Notebook: nanobody variants against a Lachnospiraceae PD-(D/E)XK nuclease domain protein

The target was a PD-(D/E)XK nuclease domain-containing protein from Lachnospiraceae; the sequence used may be one domain of it. The binder was a nanobody of 117 residues. Both chains were numbered sequentially, so the nanobody numbers do not follow an antibody scheme.

Target sequence: MAEQFCQALFDGKAAEVESLLNLYLQMTVSVRDTFVRKSLKENFYHGILLGILSYKNDWRVSSNRESGEGFSDIVIEAGNAETGIVIEVKYTDEKKDLERDCRKALEQIRDKDYTQTLWKDGYKKMVQYGISFHLKQCCVMEEEMQRKRNREGALSSYNLL

Starting nanobody: QVQLVESGGGLVQPGGSLRLSCAASRSVSEFLIVGWYRQAPGKERESVASHNKATGTDYADSVKGRFTISRDNAKNTVYLQMNSLKPEDTAVYYCTTFDLKRAEESWGQGTQVTVSS

A model of the two together, with the target as the first chain:
Amino acid sequence: MAEQFCQALFDGKAAEVESLLNLYLQMTVSVRDTFVRKSLKENFYHGILLGILSYKNDWRVSSNRESGEGFSDIVIEAGNAETGIVIEVKYTDEKKDLERDCRKALEQIRDKDYTQTLWKDGYKKMVQYGISFHLKQCCVMEEEMQRKRNREGALSSYNLL
Amino acid sequence: QVQLVESGGGLVQPGGSLRLSCAASRSVSEFLIVGWYRQAPGKERESVASHNKATGTDYADSVKGRFTISRDNAKNTVYLQMNSLKPEDTAVYYCTTFDLKRAEESWGQGTQVTVSS
């Protein structure tokens, strides 16, 4: 499960990532819904994702920790330092809004430019994921971006200045 | 399923301290997430503190700075240190664990904490 999940993430296979997460969530014995705030619910799902990712020894995984507010993103330096993966997670209050909030999560990656540091470090490809959760279900969307050379070879990323 | 046994609850005056213990029947190092929830009479159960091996520690706003969660791998025990206790902390406190490999969430039976003059 963890190895297949990481391979799907690397390959940009949003539908497979979603199916594997849904299967895993359906296997859980219980998920308690008594969280006081949405950020605490998101931390649970962040924790599951980071726990799964921890089995991939050759990946470097970091997560932004905002004091008292929980985590908003996961940044992955995958394999031989050519592919980066960024994941934004949201908890959705109602099942009907899963897809909408999944799109918002993906849009937040674009707006926040989470990938800037990886481009500066020489990564060539980014796979960006928005993931929304509701109880034992999720929605996953992805966008893939690649580094381009300028015509003189001097600027080797999208937004290095 | 793992067995979780809470202890250390009781009656304490406002401003006092208690340390809750949760003894686990398996190594606490096997749990991705350990946590404490509480439920006051007539209220919904709420998260108090959690520790995730991958993301670190998180607390409810109402207990931040007063409560501390910790794990002791040698004793197979999860702790909740509760300082500066207030009457509104009165509740049954439950230890929880999440085993990522087994996809299983487990709960103890709870221990009563009463903060009263």
């Amino acid at each position: 499960m963890a190895e297949q999940f990481c391979q799907a993430l690397f390959d940009g296979k949003a539908a497979e990532v979603e199916s594997l997460l849904n299967l895993y969530l359906q296997m859980t014995v219980s998920v308690r819904d008594t969280f006081v705030r949405k950020s605490l619910k998101e931390n649970f799902y962040h924790g599951i994702l980071l726990g799964i990712l921890s089995y991939k020894n050759d990946w470097r995984v970091s997560s932004n920790r905002e004091s008292g507010e929980g985590f908003s993103d996961i940044v992955i330096e995958a394999g031989n330092a050519e592919t980066g993966i960024v994941i934004e997670v949201k908890y959705t209050d109602e099942k009907k809004d899963l897809e909408r909030d999944c799109r918002k999560a993906l849009e937040q990656i674009r707006d926040k430019d989470y990938t800037q540091t990886l481009w500066k470090d020489g990564y060539k490809k980014m796979v960006q994921y928005g993931i929304s959760f509701h109880l034992k279900q999720c929605c996953v969307m992805e966008e893939e971006m690649q580094r381009k050379r300028n015509r003189e070879g001097a600027l080797s990323s999208y937004n290095l200045l | 399923q793992v067995q979780l046994v809470e202890s250390g609850g009781g009656l304490v005056q406002p401003g006092g301290s208690l340390r809750l213990s949760c003894a686990a029947s398996r190594s606490v190092s096997e749990f991705l997430i350990v946590g404490w929830y509480r439920q006051a009479p007539g209220k919904e159960r709420e998260s108090v503190a959690s520790h995730n091996k991958a993301t670190g520690t998180d607390y409810a706003d109402s207990v931040k700075g007063r409560f501390t969660i910790s794990r002791d791998n040698a004793k197979n025990t999860v702790y909740l240190q509760m300082n500066s206790l207030k009457p509104e902390d009165t509740a049954v406190y439950y230890c929880t664990t999440f085993d990522l490999k087994r996809a299983e969430e487990s709960w103890g039976q709870g221990t009563q904490v009463t903060v009263s003059s």

Structures and binding outcomes here were all computed: sensible estimates from a structure prediction model, with nothing measured at the bench.

The starting design was the first baseline. The model could not settle on where it sat against the target, so no contact could be assigned to any of its residues. Its three binding loops were CDR1 (around Leu32 and Ile33), CDR2 (around Ser50 to Tyr59) and CDR3 (around Phe98 to Glu105). Each variant below carried one replacement in the baseline of the moment.

1. The replacement was p.Phe98Leu, early in CDR3. It exchanged a large aromatic side chain for a smaller aliphatic one. With the baseline not reliably placed, Phe98 had no contacts to record. Binding with p.Phe98Leu was predicted to worsen, and the baseline was kept. Leu98 was not reliably placed either, so the contacts offered no explanation.

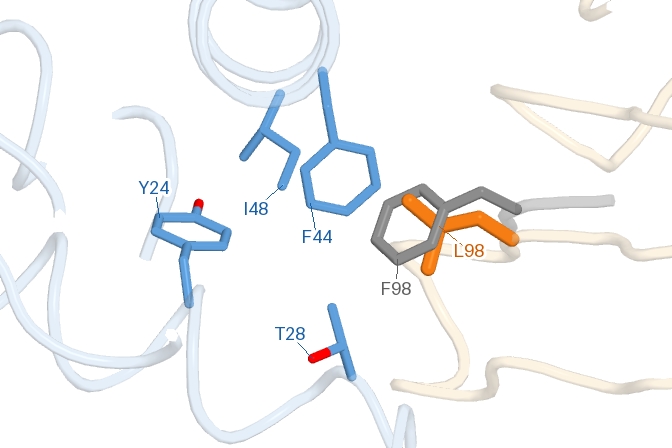
Close-up of p.Phe98Leu with target residues Tyr24, Thr28, Phe44 and Ile48; the old side chain is gray, the new one orange and the target's residues blue. Only one of the repeated predictions is pictured each time, with dashes for its possible hydrogen bonds; some don't hold up in repeat predictions, and the text doesn't count them.

2. The replacement was p.Ile33Glu in CDR1, a greasy side chain exchanged for a negatively charged one. Ile33 had no assignable partner on the target. What happened to binding with p.Ile33Glu was that it was predicted to go down, and the baseline stayed. Glu33 had no dependable contacts. A charge where the binder had carried a hydrophobic residue may have been costly, but no contact was available to test that idea.

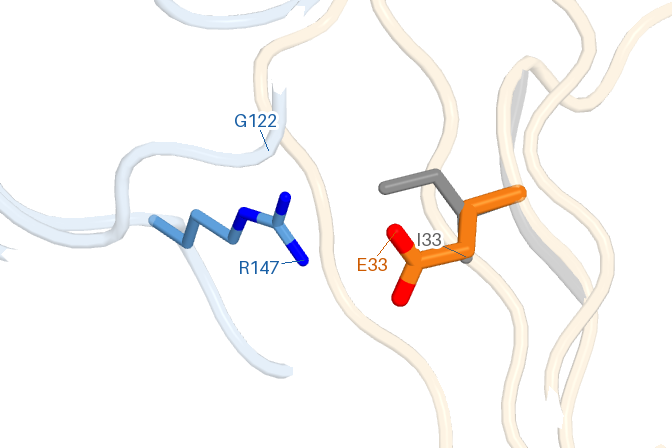
Close-up of p.Ile33Glu with target residues Gly122 and Arg147, the old binder laid onto the new pose.

3. The replacement was p.Leu100Thr in the middle of CDR3, which shortened the side chain and added a hydroxyl. Leu100 had no contacts that could be trusted in the baseline. Consequence of p.Leu100Thr: weakened binding, by prediction, and no change of baseline. Thr100 was no better placed. Lost hydrophobic surface was a possible reason, though the model showed no contact to support it.

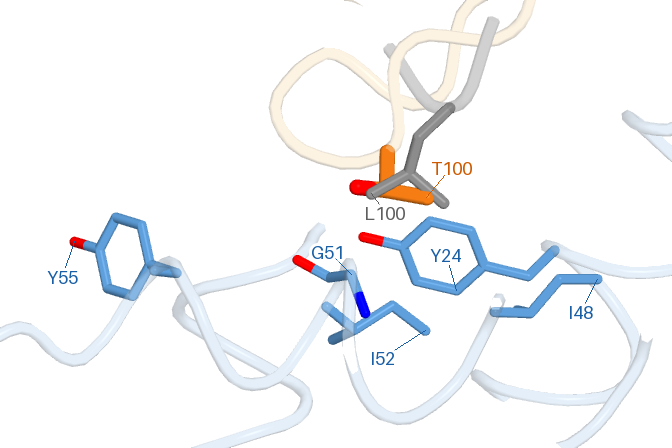
Close-up of p.Leu100Thr with target residues Tyr24, Ile48, Gly51, Ile52 and Tyr55.

4. The replacement was p.Thr55Tyr in CDR2, a small polar residue exchanged for a large aromatic one. Thr55 had no assigned contact beforehand. Binding was evaluated for p.Thr55Tyr, which was predicted to hurt binding, so the baseline was retained. Tyr55 of the binder also lacked a reliable position. Its added bulk may have been unwelcome, but the structure did not show why.

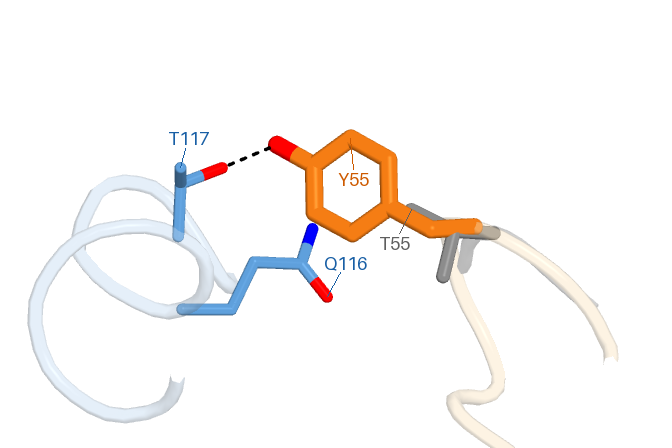
Close-up of p.Thr55Tyr with target residues Gln116 and Thr117, the old binder laid onto the new pose.

5. The replacement was p.Phe98Ile, at the CDR3 position already tried with leucine. Phe98 still had no assignable contacts. Binding with p.Phe98Ile was predicted to improve, and this variant became the baseline. Ile98 now packed against Phe44 of the target, a hydrophobic pairing. Leucine is just as greasy and the same size, yet it had scored below phenylalanine here, so side-chain shape may have mattered; that remained an inference.

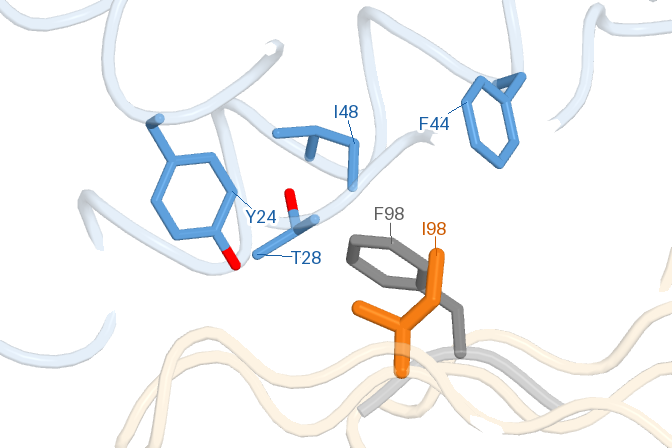
Close-up of p.Phe98Ile with target residues Tyr24, Thr28, Phe44 and Ile48.

6. The replacement was p.Ala103Leu, late in CDR3. Ala103 had packed against Met27 of the target with its single methyl group. What happened to binding with p.Ala103Leu was that it was predicted to go up by a large margin, and the variant became the baseline. Leu103 reached Met1 and Tyr24 as well as Met27. Ile98 gained a contact with Thr28, while Leu100 gave up one with Tyr55. The larger hydrophobic side chain probably covered more of this greasy patch.

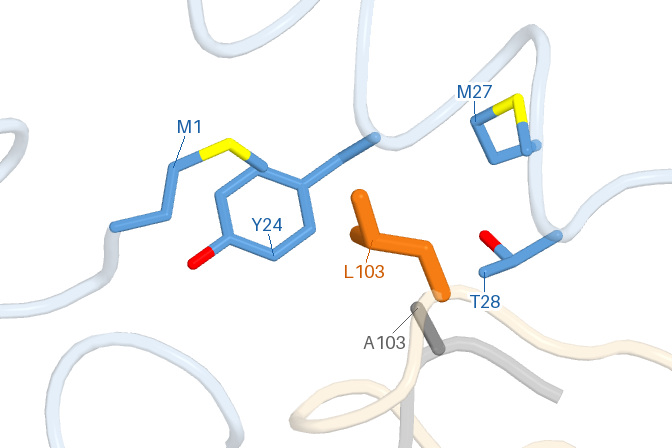
Close-up of p.Ala103Leu with target residues Met1, Tyr24, Met27 and Thr28.

7. The replacement was p.Glu105Asn, at the end of CDR3. Glu105 had lain against Thr28, Val29 and Ser30 of the target, and its side chain had hydrogen bonded both to Ser30 and to that residue's backbone. Consequence of p.Glu105Asn: much weakened binding, by prediction, and the baseline stood. The model no longer placed Asn105 dependably. Asparagine is shorter and uncharged, and either difference could have cost the contacts with Ser30.

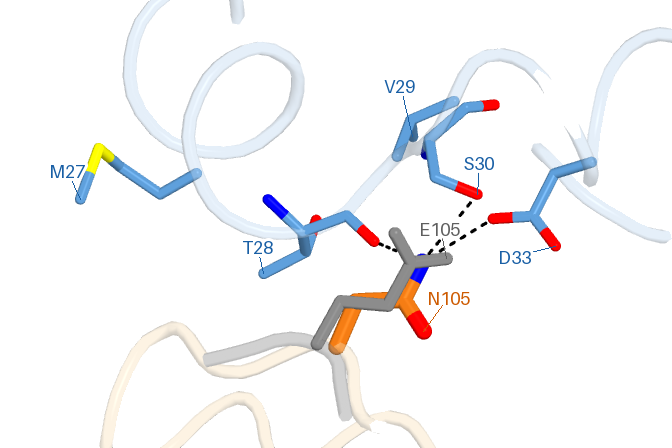
Close-up of p.Glu105Asn with target residues Met27, Thr28, Val29, Ser30 and Asp33.

8. The replacement was p.Leu32Gly in CDR1, which removed the side chain altogether. Leu32 had packed against Ile48 and Gly51, on a helix of the target. Binding was evaluated for p.Leu32Gly, which was predicted to hurt binding severely, and the baseline was kept. Gly32 had no reliable contacts. The likely reason was the loss of the hydrophobic side chain that had covered Ile48.

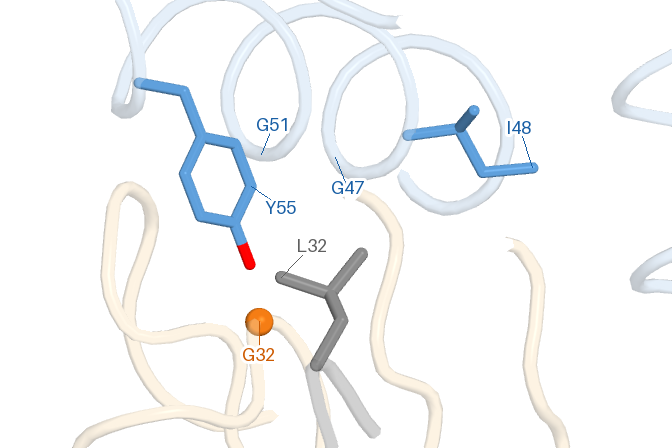
Close-up of p.Leu32Gly with target residues Gly47, Ile48, Gly51 and Tyr55.

9. The replacement was p.Ala54Met in CDR2, a small side chain exchanged for a long, flexible, hydrophobic one. Ala54 had packed against Leu50 of the target. Binding with p.Ala54Met was predicted to improve, and the variant became the baseline. Met54 kept Leu50 and added Ser54 of the target, while the binder's Tyr37 picked up Val31. The longer side chain probably gave more hydrophobic contact around Leu50.

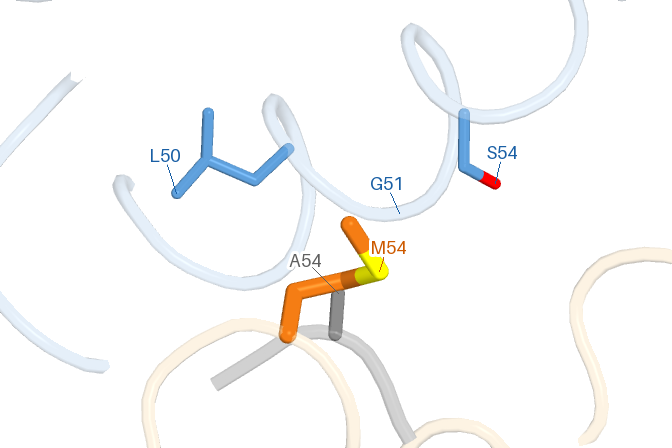
Close-up of p.Ala54Met with target residues Leu50, Gly51 and Ser54.

10. The replacement was p.Leu32Tyr, returning to the CDR1 position that had been tried as glycine. Leu32 again packed against Ile48 and Gly51. What happened to binding with p.Leu32Tyr was that it was predicted to go down sharply, so the baseline was unchanged. Tyr32 had contacts of its own: it packed against Gly47, Ile48 and Gly51, and its side chain hydrogen bonded to the backbone of Gly47 and Ile48. But Ile33 lost Ile48, and Asn52 lost both its packing against Gly47 and its hydrogen bond to that residue's backbone. The larger tyrosine may have crowded out these neighbors.

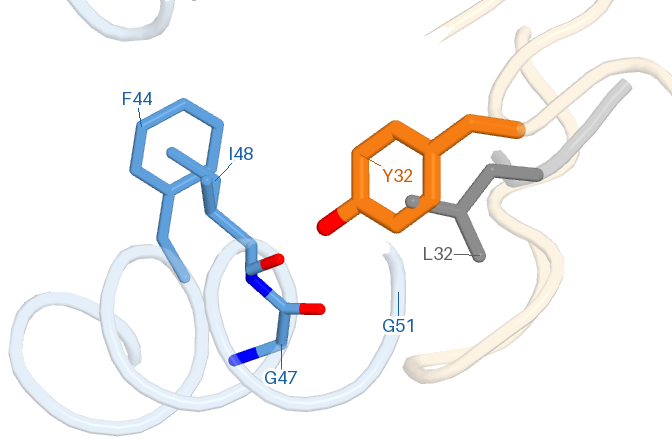
Close-up of p.Leu32Tyr with target residues Phe44, Gly47, Ile48 and Gly51.

11. The replacement was p.Glu104Val in CDR3, a charged side chain exchanged for a small greasy one. Glu104 had made only light contact with Met27 and Thr28. Consequence of p.Glu104Val: much weakened binding, by prediction, with the baseline retained. Val104 held no steady contact. Leu103 gained Ile52, but Ile33 lost Ile48, Tyr37 lost Val31, and Asn52 lost its hydrogen bond to the backbone of Gly47. These losses lay in other parts of the binder, and the contacts did not show how position 104 caused them.

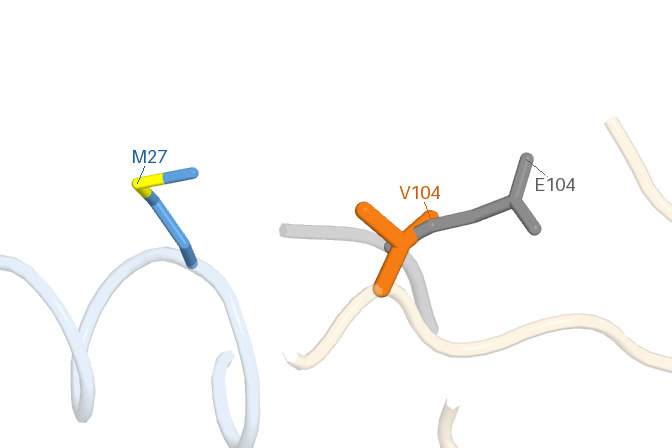
Close-up of p.Glu104Val with target residue Met27.

12. The replacement was p.Glu105Gln, which kept the side chain's length but removed its charge. In this baseline Glu105 packed against Thr28 and Ser30, and its side chain hydrogen bonded to Ser30 and to the Ser30 backbone. Binding was evaluated for p.Glu105Gln, which was predicted to hurt binding severely; the baseline stayed. Gln105 could not be placed with confidence. As glutamine is nearly the same size as glutamate, the negative charge itself seemed likely to matter.

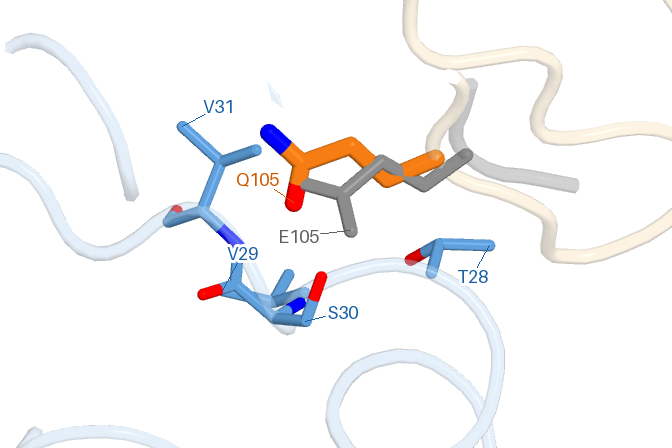
Close-up of p.Glu105Gln with target residues Thr28, Val29, Ser30 and Val31, the variant laid onto the earlier design's pose.

13. The replacement was p.Glu104Pro, a rigid, uncharged residue at the position tried earlier as valine. Glu104 had touched Met27 and Thr28 only lightly. Binding with p.Glu104Pro was predicted to worsen, and the baseline remained. Pro104 kept a slight contact with Met27. Next to it, the backbone of Glu105 gained a hydrogen bond with the backbone of Met27, but Glu105 lost its packing against Ser30 and its hydrogen bond to the Ser30 side chain, and Leu103 lost Met1. Proline's rigidity may have shifted the loop.

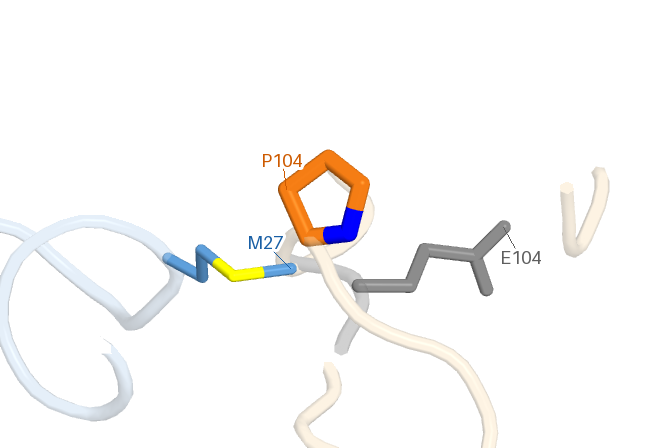
Close-up of p.Glu104Pro with target residue Met27.

14. The replacement was p.Ser50Arg, at the start of CDR2, a small polar side chain exchanged for a long, positively charged one. Ser50 had only brushed Phe35 of the target. What happened to binding with p.Ser50Arg was that it was predicted to go down by a large margin, and the baseline was kept. Arg50 had no reliable contacts. A bulky charge beside an aromatic residue may have fitted poorly, although the pose was too uncertain to show it.

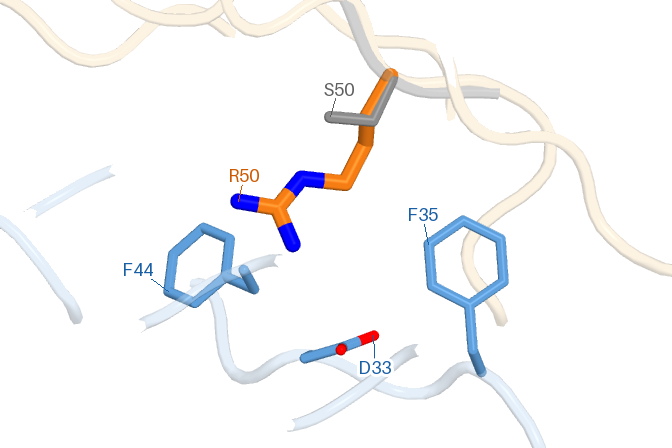
Close-up of p.Ser50Arg with target residues Asp33, Phe35 and Phe44, the variant laid onto the earlier design's pose.

15. The replacement was p.Tyr59Ile, at the far end of CDR2, an aromatic side chain exchanged for an aliphatic one. Tyr59 had made slight contact with Phe35 and Leu40. Consequence of p.Tyr59Ile: preserved binding, by prediction, at about the baseline's level; the replacement was not carried forward. Ile59 touched the same two residues just as lightly. The binder's Lys64 now lay close to Arg37 of the target, a like charge. A side chain with so small a part in the interface could probably change at little cost.

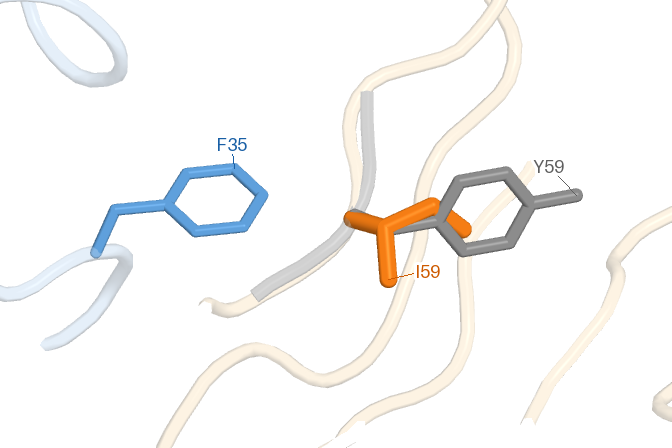
Close-up of p.Tyr59Ile with target residue Phe35.

16. The replacement was p.Glu105Asn again, this time in the baseline carrying Met54. Glu105 packed against Thr28 and Ser30, with side-chain hydrogen bonds to Ser30 and to its backbone. Binding was evaluated for p.Glu105Asn, which was once more predicted to hurt binding severely, and the baseline stood. Asn105 again had no dependable position. The result agreed with the earlier test and with the loss of negative charge as a likely cause.

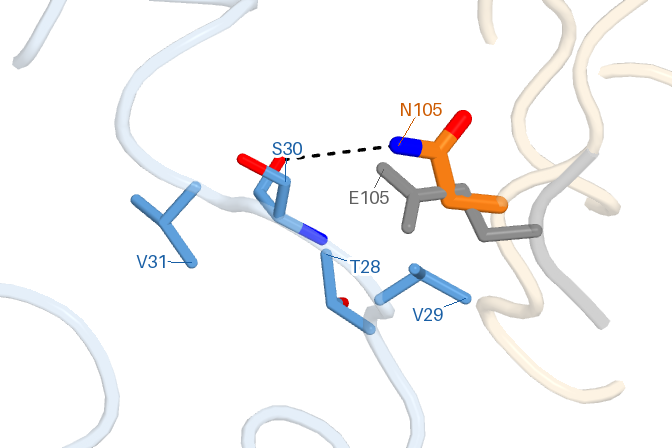
Close-up of p.Glu105Asn with target residues Thr28, Val29, Ser30 and Val31.

17. The replacement was p.Glu105Thr, a shorter, uncharged side chain that still carried a hydroxyl. Glu105 had the same contacts as before, with Thr28 and Ser30. Binding with p.Glu105Thr was predicted to worsen greatly, leaving the baseline in place. Thr105 was not reliably placed. Asparagine, glutamine and threonine are all polar and all uncharged, so polarity alone did not appear to be enough here.

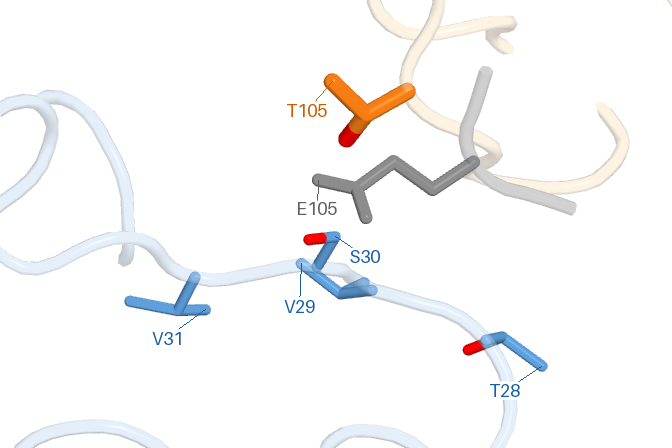
Close-up of p.Glu105Thr with target residues Thr28, Val29, Ser30 and Val31.

18. The replacement was p.Ser50Leu, a greasy side chain at the position tried earlier as arginine. Ser50 had made only slight contact with Phe35. What happened to binding with p.Ser50Leu was that it was predicted to go up, and the variant became the baseline. Leu50 packed against both Phe35 and Phe44, while Ile33 lost its contact with Ile48. The likely gain was hydrophobic contact with two aromatic residues, which neither serine nor arginine had provided.

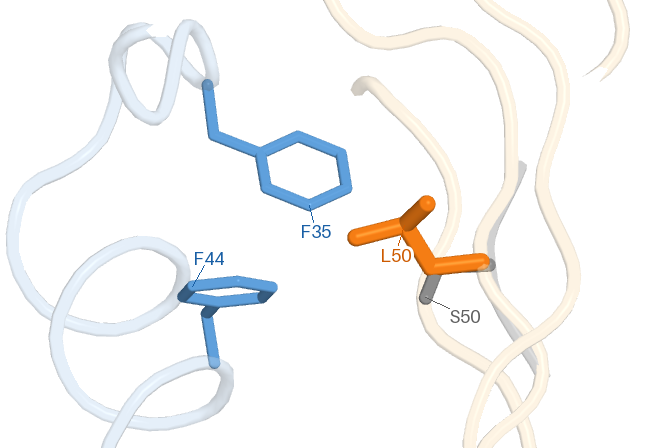
Close-up of p.Ser50Leu with target residues Phe35 and Phe44.

The last baseline was the best design overall. It carried p.Phe98Ile, p.Ala103Leu, p.Ala54Met and p.Ser50Leu, was predicted to bind far better than the starting design, and had a confidently modelled interface.

Final nanobody: QVQLVESGGGLVQPGGSLRLSCAASRSVSEFLIVGWYRQAPGKERESVALHNKMTGTDYADSVKGRFTISRDNAKNTVYLQMNSLKPEDTAVYYCTTIDLKRLEESWGQGTQVTVSS

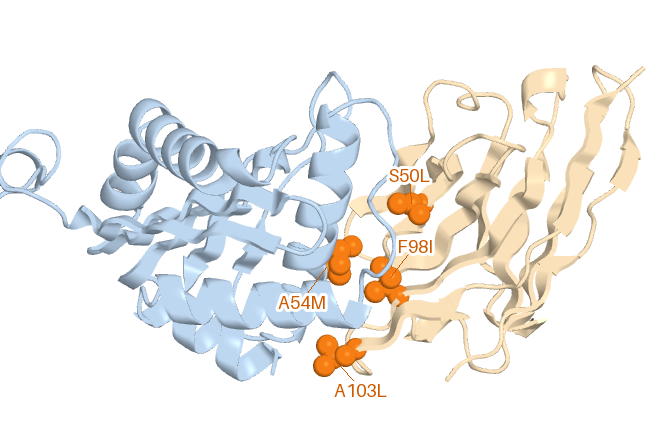
The whole final complex, with the target pale blue, the binder pale orange, and the side chains that differ from the start shown as orange spheres.

What this target wants from a binder

The predictions favored hydrophobic side chains from all three loops, laid over a largely greasy surface of the target. In CDR3, isoleucine at 98 met Thr28 and Phe44, and leucine at 103 covered Met1, Tyr24 and Met27. In CDR2, leucine at 50 met Phe35 and Phe44, and methionine at 54 met Leu50 and Ser54. In CDR1, leucine at 32 suited Ile48 and Gly51, where glycine and the larger tyrosine both fared far worse.

Size and shape counted along with greasiness. Position 98 favored isoleucine over phenylalanine, and phenylalanine over leucine. Position 50 accepted leucine but not arginine.

Glutamate at 105 was the clearest polar requirement. It met Thr28, Val29 and Ser30, and asparagine, glutamine and threonine were each predicted to be far worse. A negative charge is therefore best kept there. Glutamate at 104 was also worth keeping, since valine and proline both lost ground, though its own contacts were too slight to say why.

Some advice is less certain. Glutamate at 33, threonine at 100 and tyrosine at 55 were all predicted to weaken binding, but they were tested before the binder had a dependable pose. In the final model Ile33 packed against Phe44, and Leu100 against Tyr24, Gly51 and Ile52, which fits keeping both hydrophobic. Position 59 looked tolerant, as isoleucine did about as well as tyrosine.

Other polar contacts in the final model were never tested by replacement. Asp58 paired with Arg65 and hydrogen bonded to Asn43, Asp61 paired with Arg37, Lys64 paired with Glu69, and the side chain of Asn52 hydrogen bonded to the backbone of Gly47. These are sensible to preserve, but how much each contributes remains unknown.

The predictions favor filling the greasy patches with well-fitted aliphatic side chains and keeping Glu105. They advise against putting a long positive charge at 50, trimming or enlarging Leu32, or treating an uncharged polar residue as a stand-in for Glu105.